User: The target is the DhaG protein from Brachyspira: MELGLNDAFSMALEALKKAGSMHVDVCISIVNSHGEEIFFCKMDNALKISEKLAFKKAYSSISLKVPTSEIKKLIDESLYGLDTAMSGEIVMFGGGIPIFKDGKLLGAIGISGGAVEEDILIAKSALEVFNK

The starting nanobody, numbered sequentially, is: QVQLQESGGGLVQPGGSLRLSCAASGFQWNAVLDSWVRQAPGEGREWVSSINPDHAVMWYADSVKGRFTIARDNVKNTLYLLMDSLKSDDTAVYYCAKHIRIKRTKHDKYWGQGTQVTVSS

A model of the two together, with the target as the first chain:
């Protein structure tokens, strides 16, 4: 089962609603299980850099199957150097979260534009529409 | 429970080659990241290489780039490290490590027992 455009729209609309209520301007990216972006939107006042970061957060999350806030924890002292090798590809701060349904990984959402905690809250709100 | 066992180490002359294997058993779906780490005598552990199992993205430490190749056989659930052009500085115990997702946002890290690689003339 692949994550479809209709599900992505539903999650993105909830993310936009949440971001609006928080007065945070974000970009939203949703990728499928293969890392392909199936949805992107940018709020009118979101920063240009948030376009690329939203996608990178979604991509990083699907690649490592964890929220981007947890990726740094995978890299303890025994893996020192991996974070540098991943630089430019993998984002290691919050705002990307995997999308699961019935234990199956279907994709990931990436939110960028607010503080890290704000981006995380917006992403979590979007996921509540789809599957808890 | 995941159990990891390395093999394929040994004594080799400089310029030689070895293939290390890391066989995994137990619940092993949801692998997140597979890695090789080495520890030379009297030194801390040094990251060597990692692979993302699902997307086949590979990362290497600068000290081994171009000489070592990480690979994974998903059917046998075995991680490999192909080592070419070995140097004395590669002498170490080599460990495999595996990060397994146990819940949506939780993971565990598992280590093997290690296999000795000795490069000497």
């Amino acid at each position: 089962m692949e994550l479809g455009l209709n599900d992505a729209f539903s999650m993105a609309l909830e993310a936009l609603k949440k971001a609006g209520s928080m007065h945070v301007d974000v970009c939203i990216s949703i990728v499928n299980s293969h890392g392909e972006e199936i949805f992107f939107c940018k709020m009118d006042n979101a920063l240009k850099i948030s376009e690329k970061l939203a996608f990178k957060k979604a991509y990083s999350s699907i690649s490592l199957k964890v929220p981007t806030s947890e990726i740094k924890k995978l890299i303890d002292e025994s893996l020192y150097g991996l974070d540098t090798a991943m630089s430019g590809e993998i984002v290691m701060f919050g705002g990307g979260i995997p999308i699961f349904k019935d234990g199956k990984l279907l994709g990931a959402i990436g939110i960028s534009g607010g503080a890290v905690e704000e981006d995380i809250l917006i992403a979590k709100s979007a996921l509540e529409v789809f599957n808890k | 429970q995941v159990q990891l066992q390395e093999s394929g180490g040994g004594l080799v002359q400089p310029g030689g080659s070895l293939r290390l294997s890391c066989a995994a058993s137990g619940f092993q779906w949801n692998a997140v990241l597979d890695s090789w780490v080495r520890q030379a005598p009297g030194e801390g552990r040094e990251w060597v290489s990692s692979i993302n199992p699902d997307h086949a993205v590979m990362w290497y430490a600068d000290s081994v780039k171009g000489r070592f190749t990480i690979a994974r056989d998903n059917v046998k659930n075995t991680l490999y490290l192909l080592m070419d052009s070995l140097k004395s500085d590669d002498t170490a115990v080599y460990y495999c490590a595996k990060h397994i997702r146990i819940k949506r946002t939780k993971h565990d890290k598992y280590w093997g027992q290690g296999t000795q690689v000795t490069v000497s003339s």

Expert: All structures and binding effects discussed here are computed predictions, not measurements.

User: The nanobody's Ser50, in CDR2, rests against target Leu82. What does Ser50Leu do?

Expert: This mutant is predicted to bind far worse than the starting design, which remains the reference. No reliable bound arrangement emerges. Leucine might seem a good partner for Leu82, but there may be room only for a small side chain.

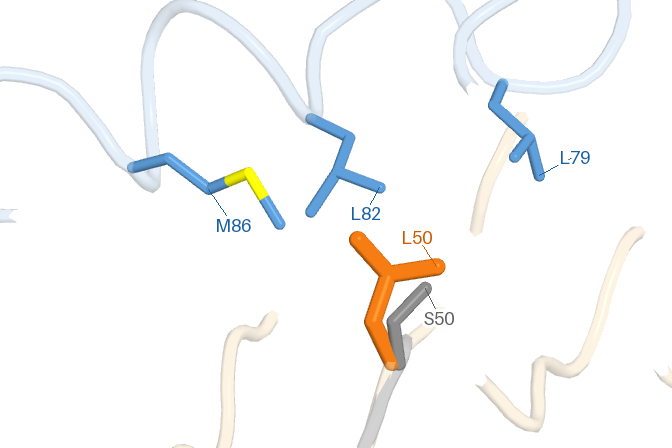
Ser50Leu is overlaid on the reference pose near target Leu79, Leu82 and Met86, with the old side chain gray, the new one orange and target residues blue. Here and below, any dashes link polar atoms that lie close in one sampled model; the discussion ignores those that don't recur across predictions.

User: What about Ala31Trp, Arg101Val and Lys109Asn together?

Expert: The backbone of Ala31 hydrogen-bonds to target Lys65. In CDR3, Arg101 lies against target Phe100, while Lys109 forms a salt bridge with target Asp76 and a hydrogen bond with Ser78. The combination is expected to hurt badly and is dropped. Its placement is uncertain; losing the charge pair is one plausible cause among the three changes.

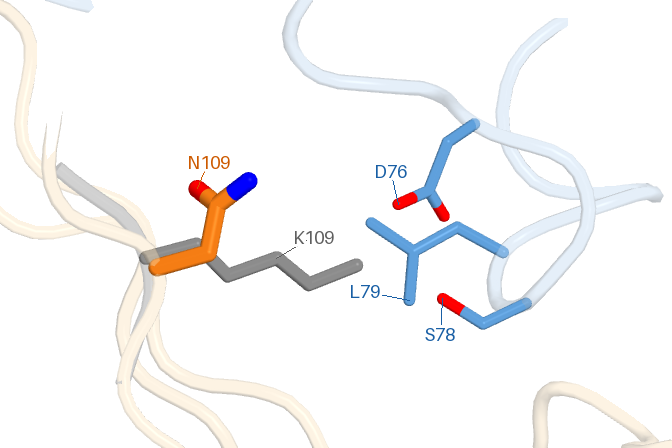
Lys109Asn is overlaid on the reference pose beside target Asp76, Ser78 and Leu79.

User: Asn30 in CDR1 only grazes target Lys65, and Pro53 in CDR2 has no lasting contact. How do Asn30Arg and Pro53Trp fare?

Expert: The mutant is expected to be a stronger binder and becomes the reference. Trp53 hydrogen-bonds to the target backbone at Ile62 and Ser63 and nestles against Leu64, Lys65 and Leu105, while Arg30 finds no stable partner. The broad indole ring probably supplies the gain, although it is not tested alone. Binder Asp54 loses its salt bridge to target Lys65, and binder Arg104 leaves target Phe100.

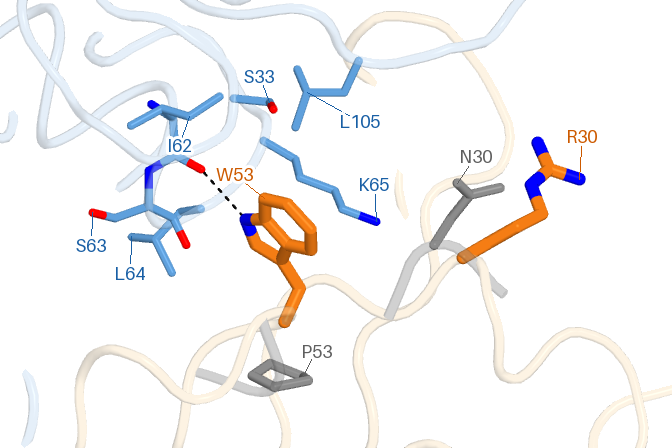
Pro53Trp and Asn30Arg are shown with target Ile62, Ser63, Leu64, Lys65 and Leu105.

User: Asp54 now lacks a steady partner, and Lys109 still holds target Asp76 and Ser78. What happens with Asp54Leu and Lys109Tyr?

Expert: Predicted binding is much worse, so neither is kept. The mutant cannot be placed with confidence. Tyrosine cannot replace lysine's positive charge beside Asp76, though exposing a leucine at position 54 could also be costly.

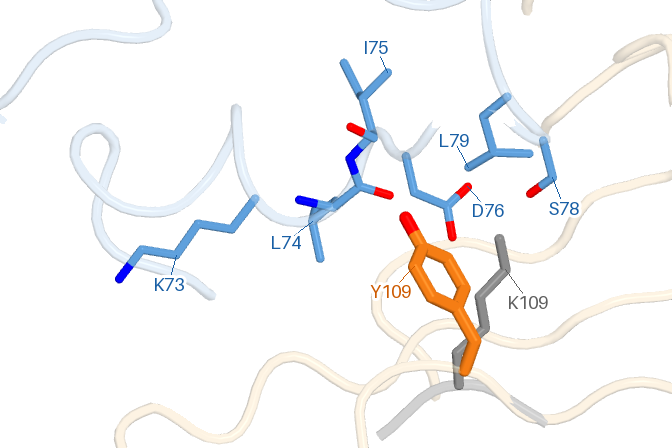
Lys109Tyr is overlaid on the reference pose near target Leu74, Asp76 and Ser78.

User: And Val57Leu? That CDR2 valine just brushes target Tyr59 and Glu89.

Expert: It is expected to help, and the reference takes it on. Leu57 settles against Tyr59, probably because its extra reach brings a hydrophobic surface up to the aromatic ring.

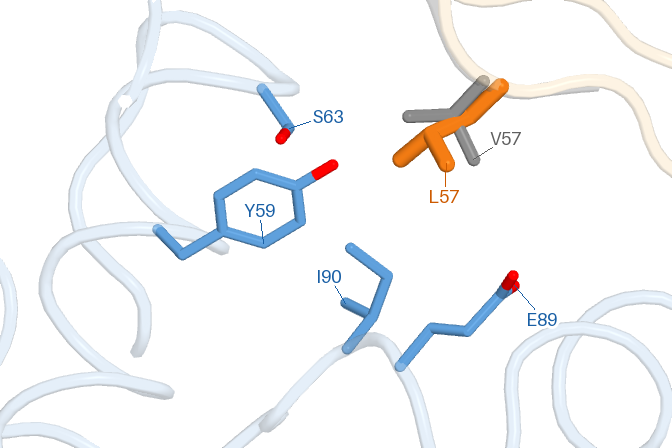
Val57Leu is shown with target Tyr59, Ser63, Glu89 and Ile90.

User: What comes of Trp53Met, His99Val and His107Asn?

Expert: Trp53 holds the target's Ile62 to Lys65 stretch. In CDR3, His99 contacts target Leu74 and hydrogen-bonds to its backbone, and His107 touches target Lys73 and Leu74. This mutant is expected to be a much weaker binder and is set aside. Met53 makes no lasting contact, Val99 scarcely reaches Leu74, and Asn107 still touches it. Binder Asp54 regains its salt bridge, but that apparently cannot offset losing hydrogen bonds to two parts of the target backbone.

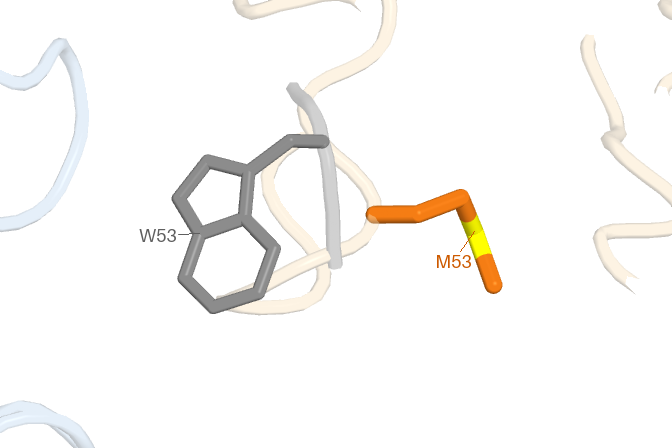
Trp53Met is shown with the reference binder overlaid on the mutant's pose, with no target residue near enough to draw.

User: How about Val32Gln, Trp53Asn and Trp59Val?

Expert: Val32 touches target Leu64 and Leu74, and Trp53 sits as before. The binder's Trp59 covers target Leu82, Ala85 and Met86 and hydrogen-bonds to Glu89. The mutant is predicted to bind far worse, leaving the reference unchanged. No convincing complex forms in the model, plausibly because two large rings are gone and a hydrophobic contact turns polar.

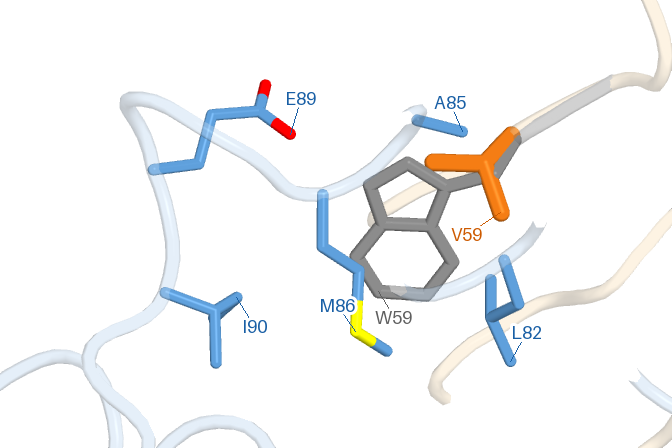
Trp59Val is overlaid on the reference pose by target Leu82, Ala85, Met86 and Glu89.

User: In the reference, Arg30 skims target Lys65, Val32 meets target Leu64 and Leu74, and Arg104 is back against target Phe100. What do Arg30Asn, Val32Leu and Arg104Gly do?

Expert: Together they are expected to help, and all three enter the reference. Leu32 lies against Lys65, and the neighboring binder Leu33 now reaches Leu64. Asn30 stays marginal, and Gly104 has no stable contact. Better seating of CDR1 may explain the gain, but no single mutation can be credited.

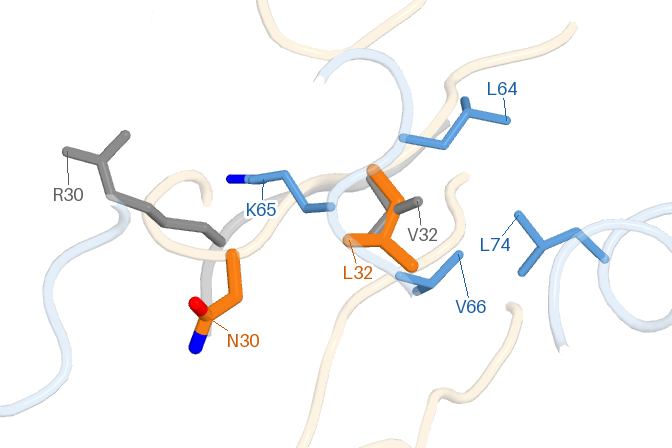
Val32Leu and Arg30Asn are shown with target Leu64, Lys65, Val66 and Leu74.

User: With Leu32 on target Lys65 and Ser50 on target Leu82, what follows from Leu32Ile and Ser50Ile?

Expert: A far weaker binder is expected, and the reference stands. There is no dependable pose to inspect. Crowding at position 50 would fit the Ser50Leu result, although isoleucine's branching near the backbone might also disturb CDR1.

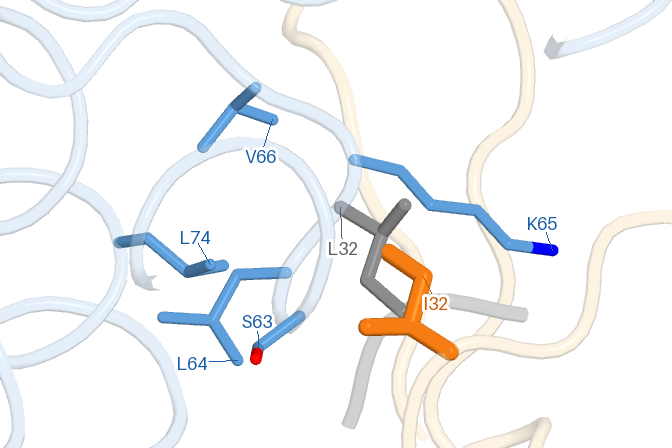
Leu32Ile is shown near target Leu64, Lys65 and Val66.

User: Leu57 contacts target Tyr59 and Glu89, and Trp59 spans target Leu82, Ala85, Met86 and Glu89. What about Leu57Asp with Trp59His?

Expert: The pair is expected to hurt greatly and is not kept. The binding geometry is unresolved, but aspartate would put a negative charge near Glu89, and histidine would cover less of the hydrophobic helix surface.

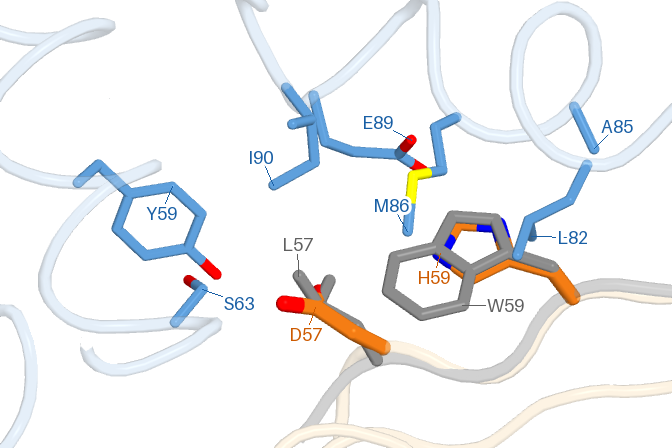
Trp59His and Leu57Asp are overlaid on the reference pose near target Tyr59, Leu82, Met86 and Glu89.

User: Asn52 hydrogen-bonds to the backbone of target Ser63, His99 to that of target Leu74, and His107 also touches Leu74. How do Asn52Thr, His99Leu and His107Asp compare?

Expert: The mutant is predicted to bind much worse and is discarded. Leu99 and Asp107 both contact Leu74, but Thr52 only brushes target Ser63 and Leu64, and both hydrogen bonds disappear. That loss probably outweighs a new salt bridge from binder Arg101, which shifts from target Phe100 to Glu70.

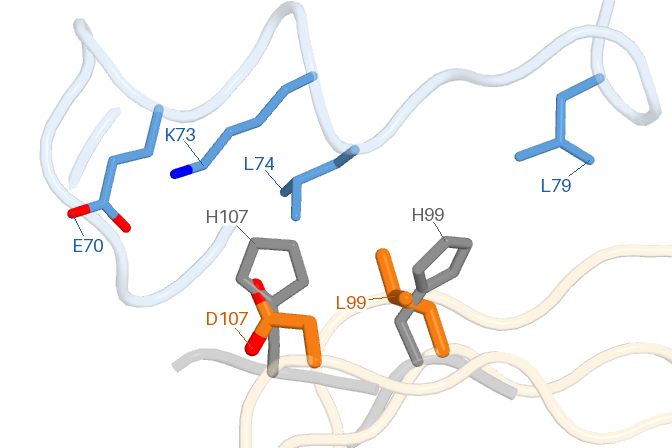
His99Leu and His107Asp are shown with target Glu70, Lys73, Leu74 and Leu79.

User: Asn30 makes only glancing contact with target Lys65. What does Asn30Ile do alone?

Expert: It is expected to hurt severely, so asparagine stays. Ile30 has no persistent target contact, but neither did arginine when it arrived in an improved mutant. The contacts do not explain this result.

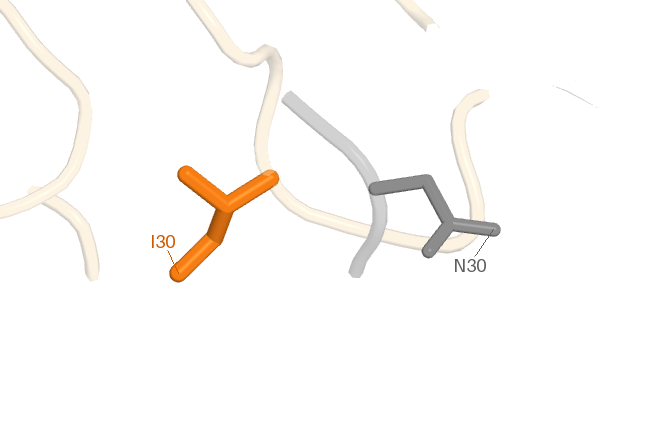
Asn30Ile is shown with the reference binder overlaid on the mutant's pose, with no target residue close enough to draw.

User: And Thr105Ile, where the CDR3 threonine leans on target Pro67?

Expert: Predicted binding is essentially unchanged, and the reference keeps threonine. Ile105 also rests on Pro67, suggesting that this contact does not need the hydroxyl group.

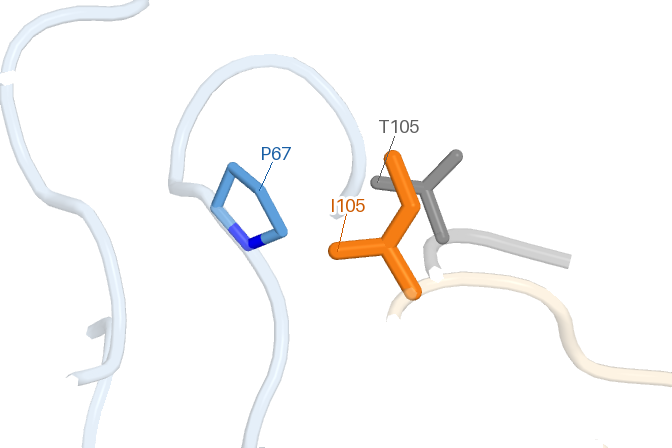
Thr105Ile is shown beside target Pro67.

User: What about Trp53Pro and Leu57Ile? Trp53 engages target Ile62 to Lys65 and Leu105, and Leu57 meets target Tyr59 and Glu89.

Expert: This mutant is expected to be a weaker binder and is not adopted. Pro53 has no steady partner, and Ile57 retains only Tyr59. Binder Asp54 recovers its salt bridge to target Lys65, and binder His55 hydrogen-bonds to the backbone of target Ser33, which may partly cushion the loss of the indole.

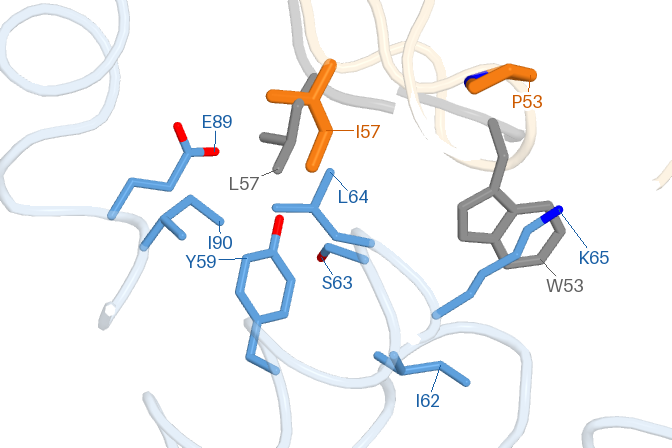
Trp53Pro and Leu57Ile are shown with target Tyr59, Ile62 to Lys65, and Glu89.

User: Ser35 lightly touches target Leu79, Ser50 sits on target Leu82, and Lys109 pairs with target Asp76 and Ser78. What is predicted for Ser35Asn, Ser50Leu and Lys109Ser?

Expert: The mutant is predicted to bind far worse, and none carries forward. It has no trustworthy pose. Ser50Leu was very damaging alone in the starting design, so this says little about the other two.

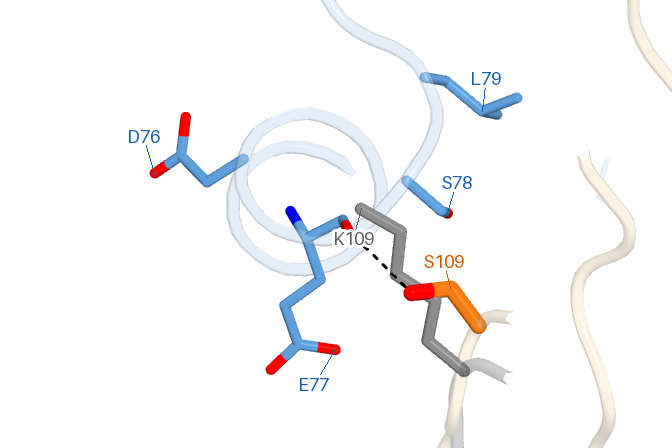
Lys109Ser is shown near target Asp76, Glu77, Ser78 and Leu79.

User: What does Asn52Thr do by itself, given the asparagine's hydrogen bond to the backbone of target Ser63?

Expert: It is expected to hurt, so Asn52 remains. Thr52 only skims target Ser63 and Leu64, and is probably too short to make the amide's bond. The larger drop in the earlier triple mutant suggests that its histidine replacements added a cost of their own.

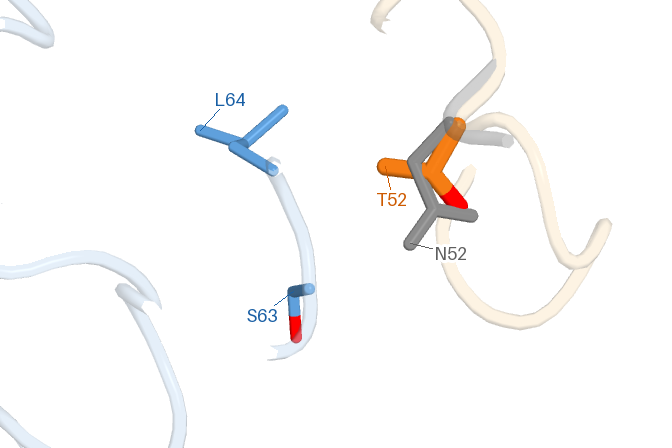
Asn52Thr is shown with target Ser63 and Leu64.

User: How do Leu32Met, Ser35Thr and Lys109Ala fare? Leu32 lies on target Lys65, Ser35 grazes target Leu79, and Lys109 bonds to target Asp76 and Ser78.

Expert: A much weaker binder is expected, and the reference holds. Met32 moves to target Val66 and Thr35 meets Ser78 and Leu79, but Ala109 hardly reaches target Glu77. Binder Leu57 also leaves target Tyr59, and binder His99 loses its hydrogen bond. The missing salt bridge is a likely contributor, although Lys109 is never changed alone.

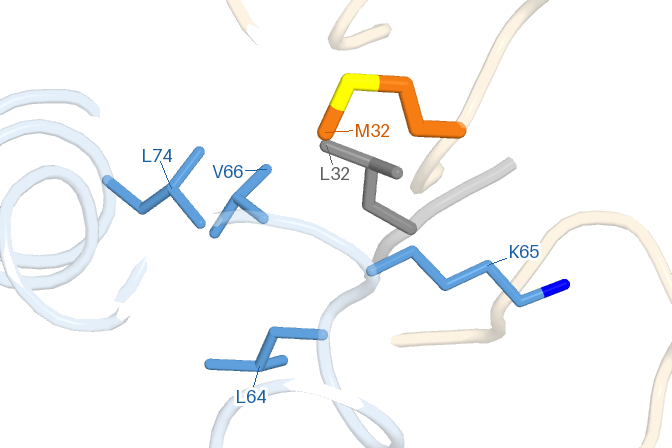
Leu32Met is shown with target Leu64, Lys65, Val66 and Leu74.

User: Which design is best overall?

Expert: The one carrying Val32Leu, Pro53Trp, Val57Leu and Arg104Gly, which is predicted to bind far better than the start: QVQLQESGGGLVQPGGSLRLSCAASGFQWNALLDSWVRQAPGEGREWVSSINWDHALMWYADSVKGRFTIARDNVKNTLYLLMDSLKSDDTAVYYCAKHIRIKGTKHDKYWGQGTQVTVSS

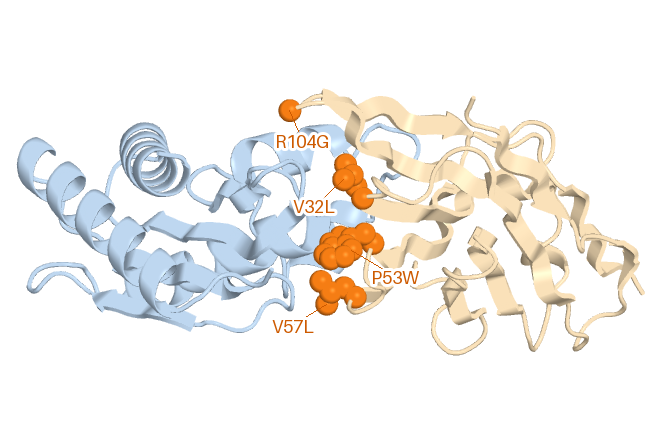
The whole complex is shown with the target pale blue, the binder pale orange and side chains that differ from the start as orange spheres.

User: What does this target want from a binder?

Expert: The predictions favor large aromatic rings on its hydrophobic patches: binder Trp53 by target Leu64 and Leu105, and binder Trp59 and the unvaried framework Trp47 over target Leu82 and Ala85. Leucine suits binder position 57, against target Tyr59, and appears to suit position 32, against target Lys65.

They also favor well-placed polar groups: binder Asn52 and His99 bonding to the target backbone at Ser63 and Leu74, and a positive Lys109 beside target Asp76. Support for positions 32, 53, 59, 99 and 109 comes from combined mutations, so it is less certain. Binder position 105 accepts threonine or isoleucine. The predictions argue against bulk at position 50, isoleucine at 30 and threonine at 52, and probably against an acid at 57, smaller side chains at 53 and 59, or an uncharged residue at 109.